Side-chain substitutions in a nanobody directed at a DsbA family protein

The target was a DsbA family protein from Alphaproteobacteria, and the sequence used may represent one domain of it.

Target sequence: MIPHLVYFADPMCSWCWGFSPAIDAIARSHPDLPIRLVLGGLRPFTETPMDEQAKAKTRQHWQHVEAASGQPFDYGFFDRESFVYDTEPAARAVVAARRLDAGHAFPLNRRIAHAFYAENRDVTDPNVLISLAAEEGLEAEAFAAVLNDDATREETLADFAVSQASGVTGFPTLVAGPAAENRADYVAVAIGFRQTEAVLEAVGQFLRNNAS

Its site combined strand residues, including Val175, Tyr186, Val187, Ala188 and Ile191, with helix residues such as Ala165 and Ser166. Loops contributed the stretch from Gly167 to Gly170, along with Glu181, Ala184 and Asp185. The binder was a nanobody (VHH) of 125 residues.

Starting nanobody: DVQLVESGGGLVQPGGSLRLSCAASGRISFGTPMGWFRQAPGKEREFVVAITGRIIIVDAVSLEGRFTISRDNAKNTVYLQINSLRPEDTAVYYCASAKGSDLRGARKPESYDYWGQGTLVTVSS

Residues were numbered sequentially along each chain, without an antibody numbering scheme. All structures and outcomes were computed, so every statement about binding is a prediction from a modelled interface and not a measurement. Each mutant was built from, and compared with, the best design up to that point, called the template.

1. The first mutant combined R54K in CDR2 with D102E in CDR3. The binder's Arg54 had rested against target Ala184 and shared a backbone hydrogen bond with target Tyr186, while its Asp102 only grazed target Thr169. The modelled interface deteriorated, and the template was kept. Lys54 preserved the backbone bond but lost the Ala184 contact, and Glu102 remained marginal. Lysine retains the charge of arginine without its broad, flat guanidinium group, which may have mattered, although the two substitutions could not be judged separately.

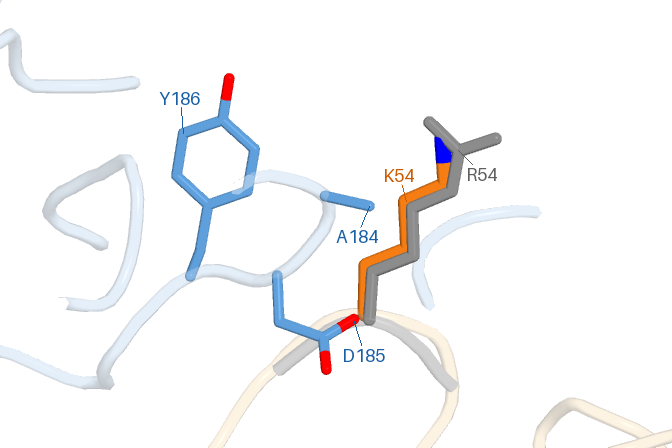
R54K beside target Ala184, Asp185 and Tyr186, with the old side chain in gray, the new one in orange and target residues in blue. These views use one predicted model apiece and draw its polar contacts as dashes; the discussion ignores those that don't recur across predictions.

2. I55V shortened a CDR2 side chain that had nestled against target Val175 and Ala188. This mutant underperformed in silico and was dropped. Val55 still reached both partners, and binder Leu103 gained a contact with target Val168. Valine is one carbon smaller than isoleucine, so it probably filled this hydrophobic patch less completely even though its neighbours were the same.

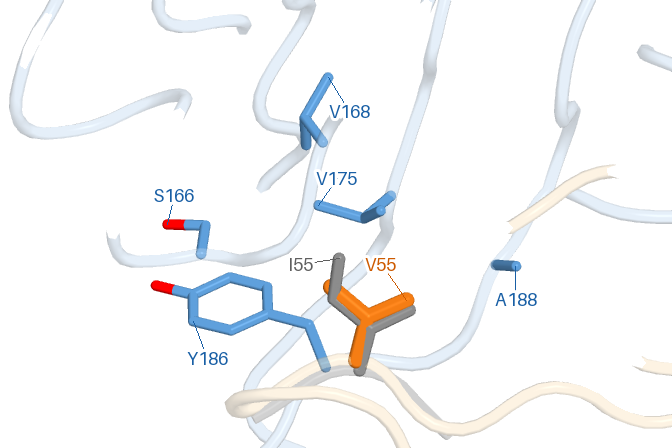
I55V among target Val168, Val175 and Ala188.

3. F30V in CDR1 was paired with I56F in CDR2. Phe30 had only brushed target Ala165, whereas Ile56 lay against target Asp185 and Val187 and formed backbone hydrogen bonds with Tyr186 and Ala188. The pair was predicted to be severely damaging and was discarded. No reliable binding arrangement emerged, so new contacts could not be read. Isoleucine branches at its beta carbon and favors an extended backbone, and a bulky ring may have disturbed the pairing with the target strand. A contribution from F30V could not be excluded.

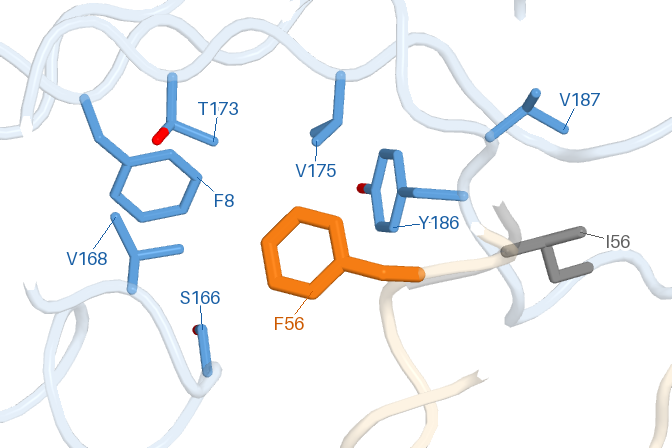
I56F with target Val175, Tyr186 and Val187 among the residues drawn.

4. I51V trimmed a CDR2 residue that had made only glancing contact with target Asp185. The substitution was predicted to be tolerated, with essentially no change, and the template stayed as it was. Val51 had no persistent contact with the target. The same loss of one carbon that had been costly at position 55 mattered little here, presumably because this side chain contributed little to the interface.

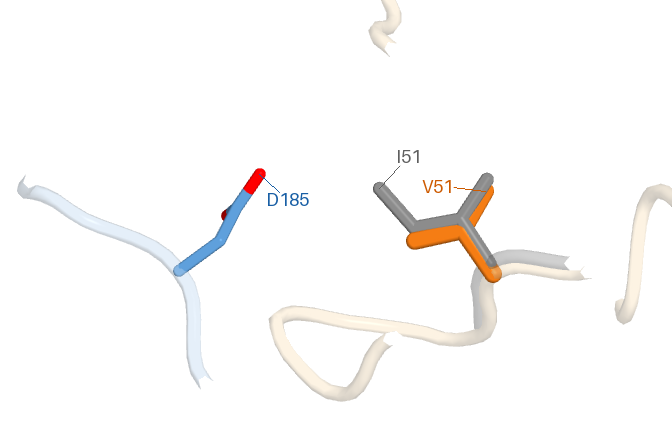
I51V near target Asp185.

5. The next mutant carried I55R and I57V. In the template, Ile55 sat against target Val175 and Ala188, and Ile57 against target Ile191. The mutant scored below the template and was not retained. The binder shifted, with Arg55 forming a salt bridge to target Asp185 and a backbone bond to Tyr186. Val57 now touched Val187 and took over the backbone bonds to Tyr186 and Ala188, while binder Ile56 moved to Ser166 and Val175, and binder Val58 to Ile191. CDR2 had apparently slipped along the target strand by one residue, perhaps to keep a charge out of the hydrophobic patch. The new salt bridge did not make up for the rearrangement.

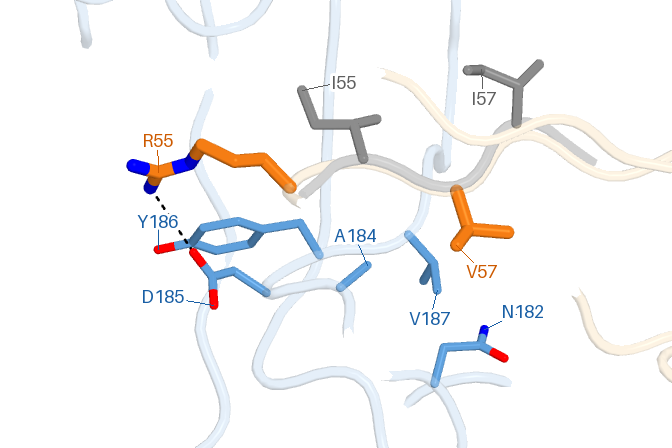
I55R and I57V beside target Asp185, Tyr186 and Val187, with the old binder laid onto the new pose.

6. G53A was tested together with I55V. Gly53 had been at the fringe of target Asp185, and Ile55 had covered target Val175 and Ala188. The modelled interface deteriorated sharply, and the mutant was rejected. The binder could no longer be placed with confidence. Since I55V alone had done less harm, Ala53 probably added to the damage, by itself or in combination, but there were no contacts to show how.

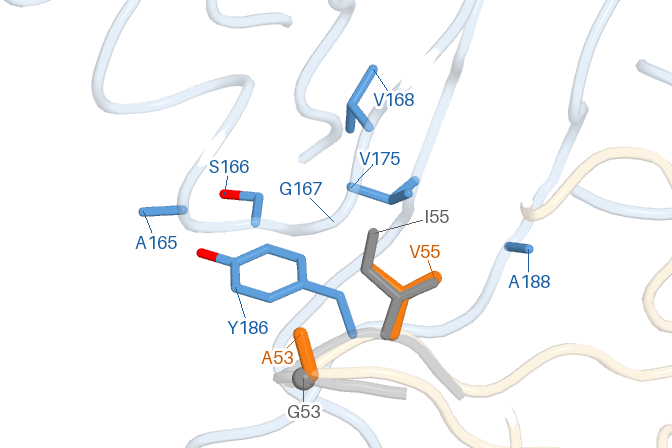
G53A and I55V with target Ala165, Ser166, Val175 and Ala188.

7. I55G removed altogether the side chain that had contacted target Val175 and Ala188. The mutant scored far below the template, which was retained. The model found no dependable placement for this binder. Glycine offers no side-chain surface to bury and makes the backbone more flexible, and both effects could have unsettled CDR2. The series from isoleucine through valine to glycine suggested that the hydrophobic patch needed to be well filled.

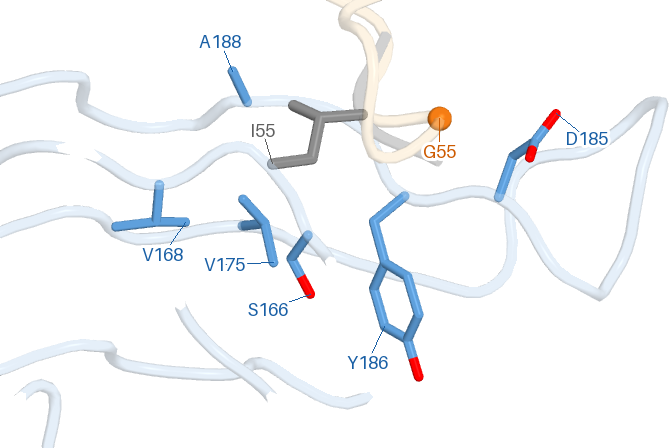
I55G laid onto the earlier design's pose, near target Val168, Val175 and Ala188.

8. R54A cut back the arginine that had leaned on target Ala184 and bonded through its backbone to Tyr186. This substitution was predicted to be damaging and was not carried forward. Ala54 kept the backbone bond but no longer reached Ala184. Because nothing else was substituted, the result showed that the arginine side chain contributed in the model. Its reach toward Ala184 was a plausible reason, as was its positive charge near the acidic Asp185.

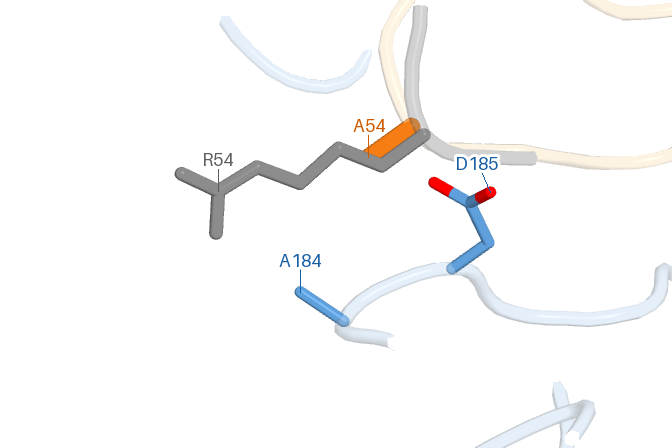
R54A next to target Ala184 and Asp185.

9. R107S replaced a CDR3 residue that had no lasting contact with the target. The mutant scored about level with the template and was not adopted. Ser107 likewise made no steady contact. A large change in size and charge thus had little effect, probably because the position lay outside the interface.

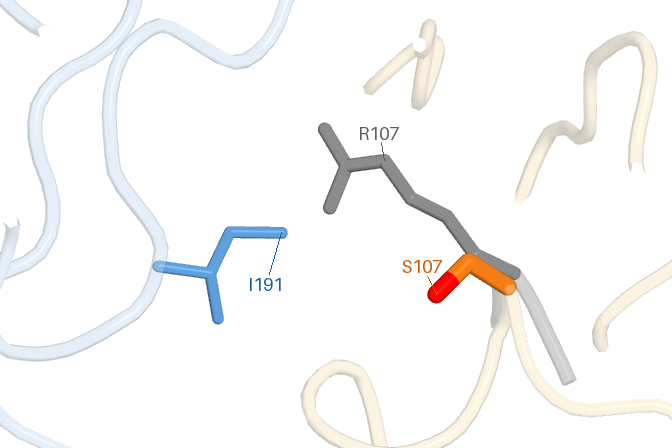
R107S with target Ile191.

10. V58Y in CDR2 was combined with S101V in CDR3. Val58 had lain against target Val187, and Ser101 had only skimmed target Gly167 and Thr169. The modelled interface improved, and this mutant became the template. Tyr58 kept the Val187 contact, and Val101 settled against Gly167. In addition, binder Arg54 gained a hydrogen bond to the backbone of target Ala184, and binder Leu103 met target Val168. Both new side chains offered more nonpolar surface, which may have tightened the fit, but neither could be credited alone.

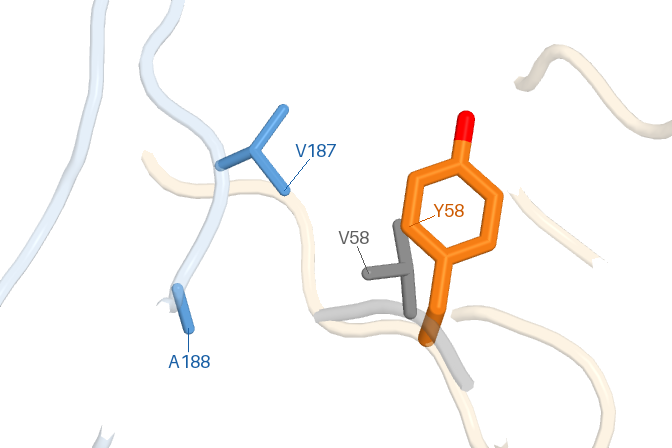
V58Y beside target Val187 and Ala188.

11. R54N and Y58I were then introduced together. Arg54 had contacted target Ala184, bonded to its backbone and paired with Tyr186, while Tyr58 lay on target Val187. The mutant underperformed in silico, so both old residues stayed. Asn54 retained the Tyr186 backbone bond but touched Asp185 in place of Ala184, and Ile58 made only faint contact with Val187 and Ala188. The shorter side chains appeared to cover less of the target, and either could have accounted for the decline.

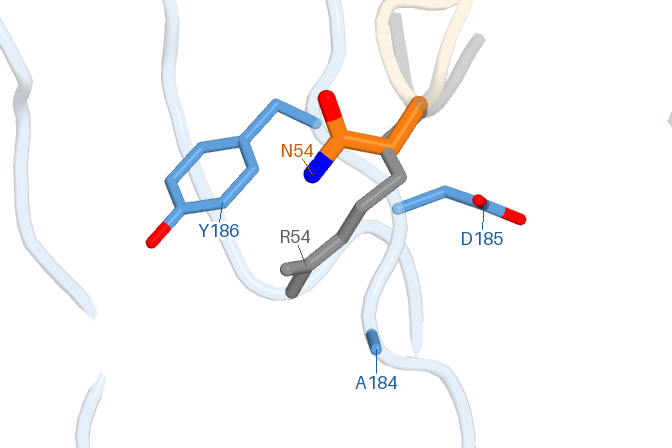
R54N beside target Ala184, Asp185 and Tyr186.

12. I57V was tested alone, at the position that contacted target Ile191. It was predicted to be advantageous and joined the template. Val57 maintained the Ile191 contact, while binder Arg54 lost its hydrogen bond to Ala184, so the contacts did not explain the gain. A smaller beta-branched residue may simply have fitted more comfortably. The result also pointed to I55R as the likelier cause of the decline in mutant 5, although the template had changed since then.

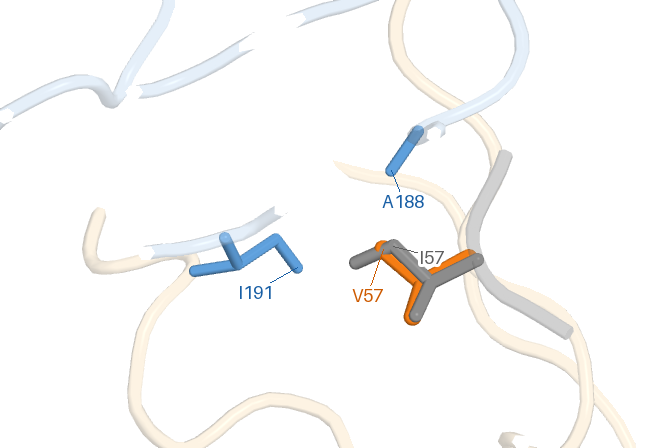
I57V near target Ala188 and Ile191.

13. T52V and G53S altered adjacent CDR2 residues that had made only light contact with target Ser166 and Asp185, respectively. The mutant scored above the template, and both substitutions were carried forward. Val52 remained peripheral, but Ser53 hydrogen-bonded to the backbone of target Ala165 and rested against Ser166. Binder Tyr58 gained a hydrogen bond to target Glu181, which framework Thr68 also contacted, while framework Ile69 lost a backbone bond to target Arg183. Serine has a hydroxyl that alanine lacks, which could explain the contrast with mutant 6, though neither substitution at position 53 was tested alone.

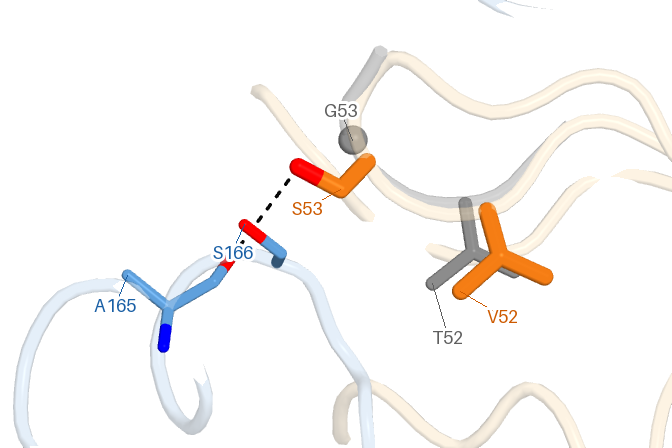
T52V and G53S beside target Ala165 and Ser166.

14. R54L was paired with D102N. In this template, Arg54 held its backbone bond to target Tyr186, and Asp102 hydrogen-bonded to target Thr169. The mutant underperformed by a wide margin and was set aside. Both bonds survived, and Asn102 also pressed against Thr169. However, binder Tyr58 lost its hydrogen bond to Glu181 and Thr68 lost its contact there, while the Ile69 bond to Arg183 returned. These changes seemed modest for so large a decline. Each substitution removed a charge, so altered electrostatics may have contributed.

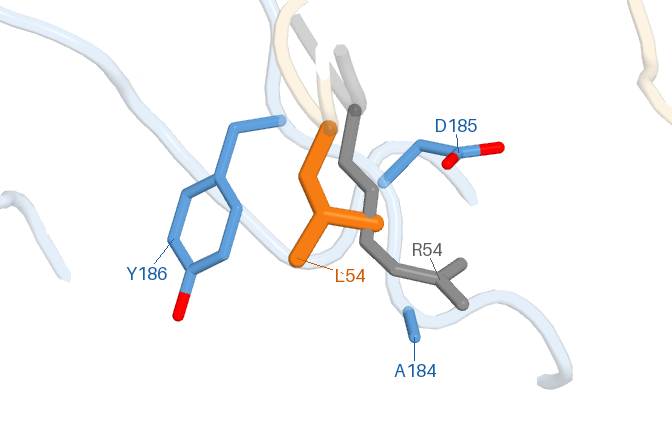
R54L with target Ala184, Asp185 and Tyr186.

15. G100K and K108I changed two CDR3 residues, neither of which had been in steady contact with the target. The mutant outperformed the template in silico and replaced it. The new side chains also made no persistent contact, but binder Arg104 gained a hydrogen bond to target Thr169, and binder Ile55 lost a contact with Ser166. The benefit was probably indirect, perhaps through the shape of CDR3, and could not be assigned to either substitution.

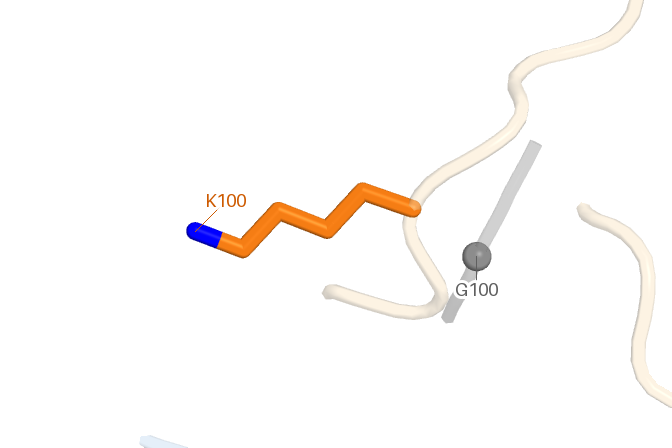
G100K, with no target residue close enough to be drawn.

16. I56F was tried with D102S. Ile56 had touched target Glu181 and Asp185 while bonding through its backbone to Tyr186 and Ala188, and Asp102 had hydrogen-bonded to target Thr169. The combination was predicted to be highly damaging, leaving the template unchanged. No trustworthy complex was obtained. Phe56 had now accompanied this result with two different partners, which strengthened the suspicion that its ring disrupted strand pairing without isolating the effect.

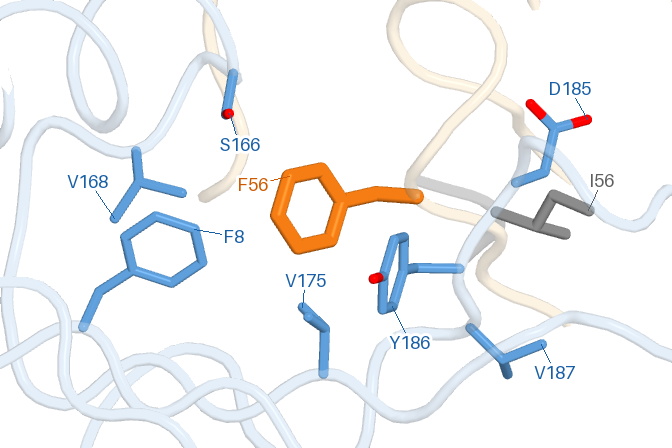
I56F laid onto the earlier design's pose, near target Asp185, Tyr186 and Val187.

17. I55H and D102Q replaced the isoleucine on target Val175 and Ala188 and the aspartate bonded to target Thr169. The modelled interface deteriorated greatly, and the mutant was discarded. The position of the binder was too uncertain for contacts to be assigned. A flat, polar imidazole was probably a poor match for the aliphatic patch, in keeping with the other results at position 55, but Gln102 may have shared responsibility.

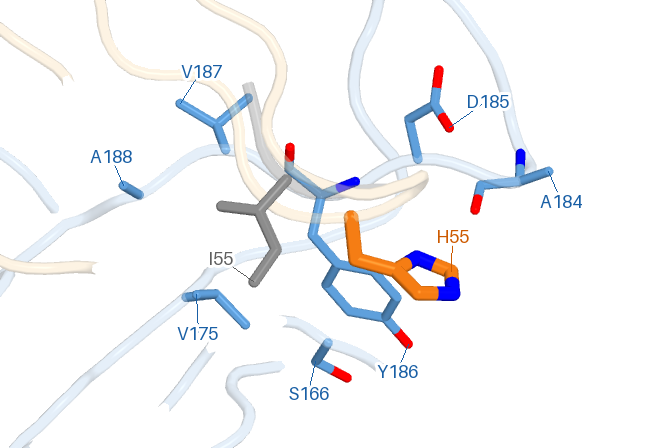
I55H laid onto the earlier design's pose, near target Ser166, Val175 and Ala188.

The best design overall was mutant 15, which carried T52V, G53S, I57V, V58Y, G100K, S101V and K108I. It scored far above the starting nanobody, and its interface was predicted with confidence.

Final nanobody: DVQLVESGGGLVQPGGSLRLSCAASGRISFGTPMGWFRQAPGKEREFVVAIVSRIIVYDAVSLEGRFTISRDNAKNTVYLQINSLRPEDTAVYYCASAKKVDLRGARIPESYDYWGQGTLVTVSS

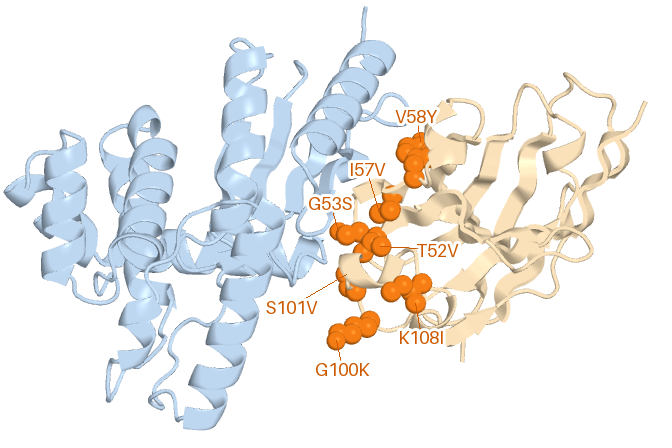
The whole final complex, with the target in pale blue, the binder in pale orange and the side chains that differ from the start as orange spheres.

For this target, the predictions favored a CDR2 that paired like a strand, using the backbones of binder residues 54 and 56 to bond with target Tyr186 and Ala188. They favored arginine at 54, isoleucine at 55 to cover target Val175 and Ala188, and isoleucine at 56. The smaller valine was preferred at 57, against target Ile191. The best design also used Ser53 to bond with target Ala165 and Tyr58 to span Val187 and Glu181, although each arrived with a second substitution. In CDR3, Asp102 and Arg104 supplied hydrogen bonds to target Thr169, and Leu103 bonded to the Gly167 backbone and contacted Ile191.

The predictions argued against smaller, polar or charged residues at 55, an aromatic ring at 56, and replacement of Arg54. Every mutant that changed Asp102 also scored lower, though always with another substitution that could have been responsible. Binder positions 51 and 107 tolerated the substitutions tried. Overall, the models favored preserving the strand pairing and its hydrophobic fit while adding contacts around its edges.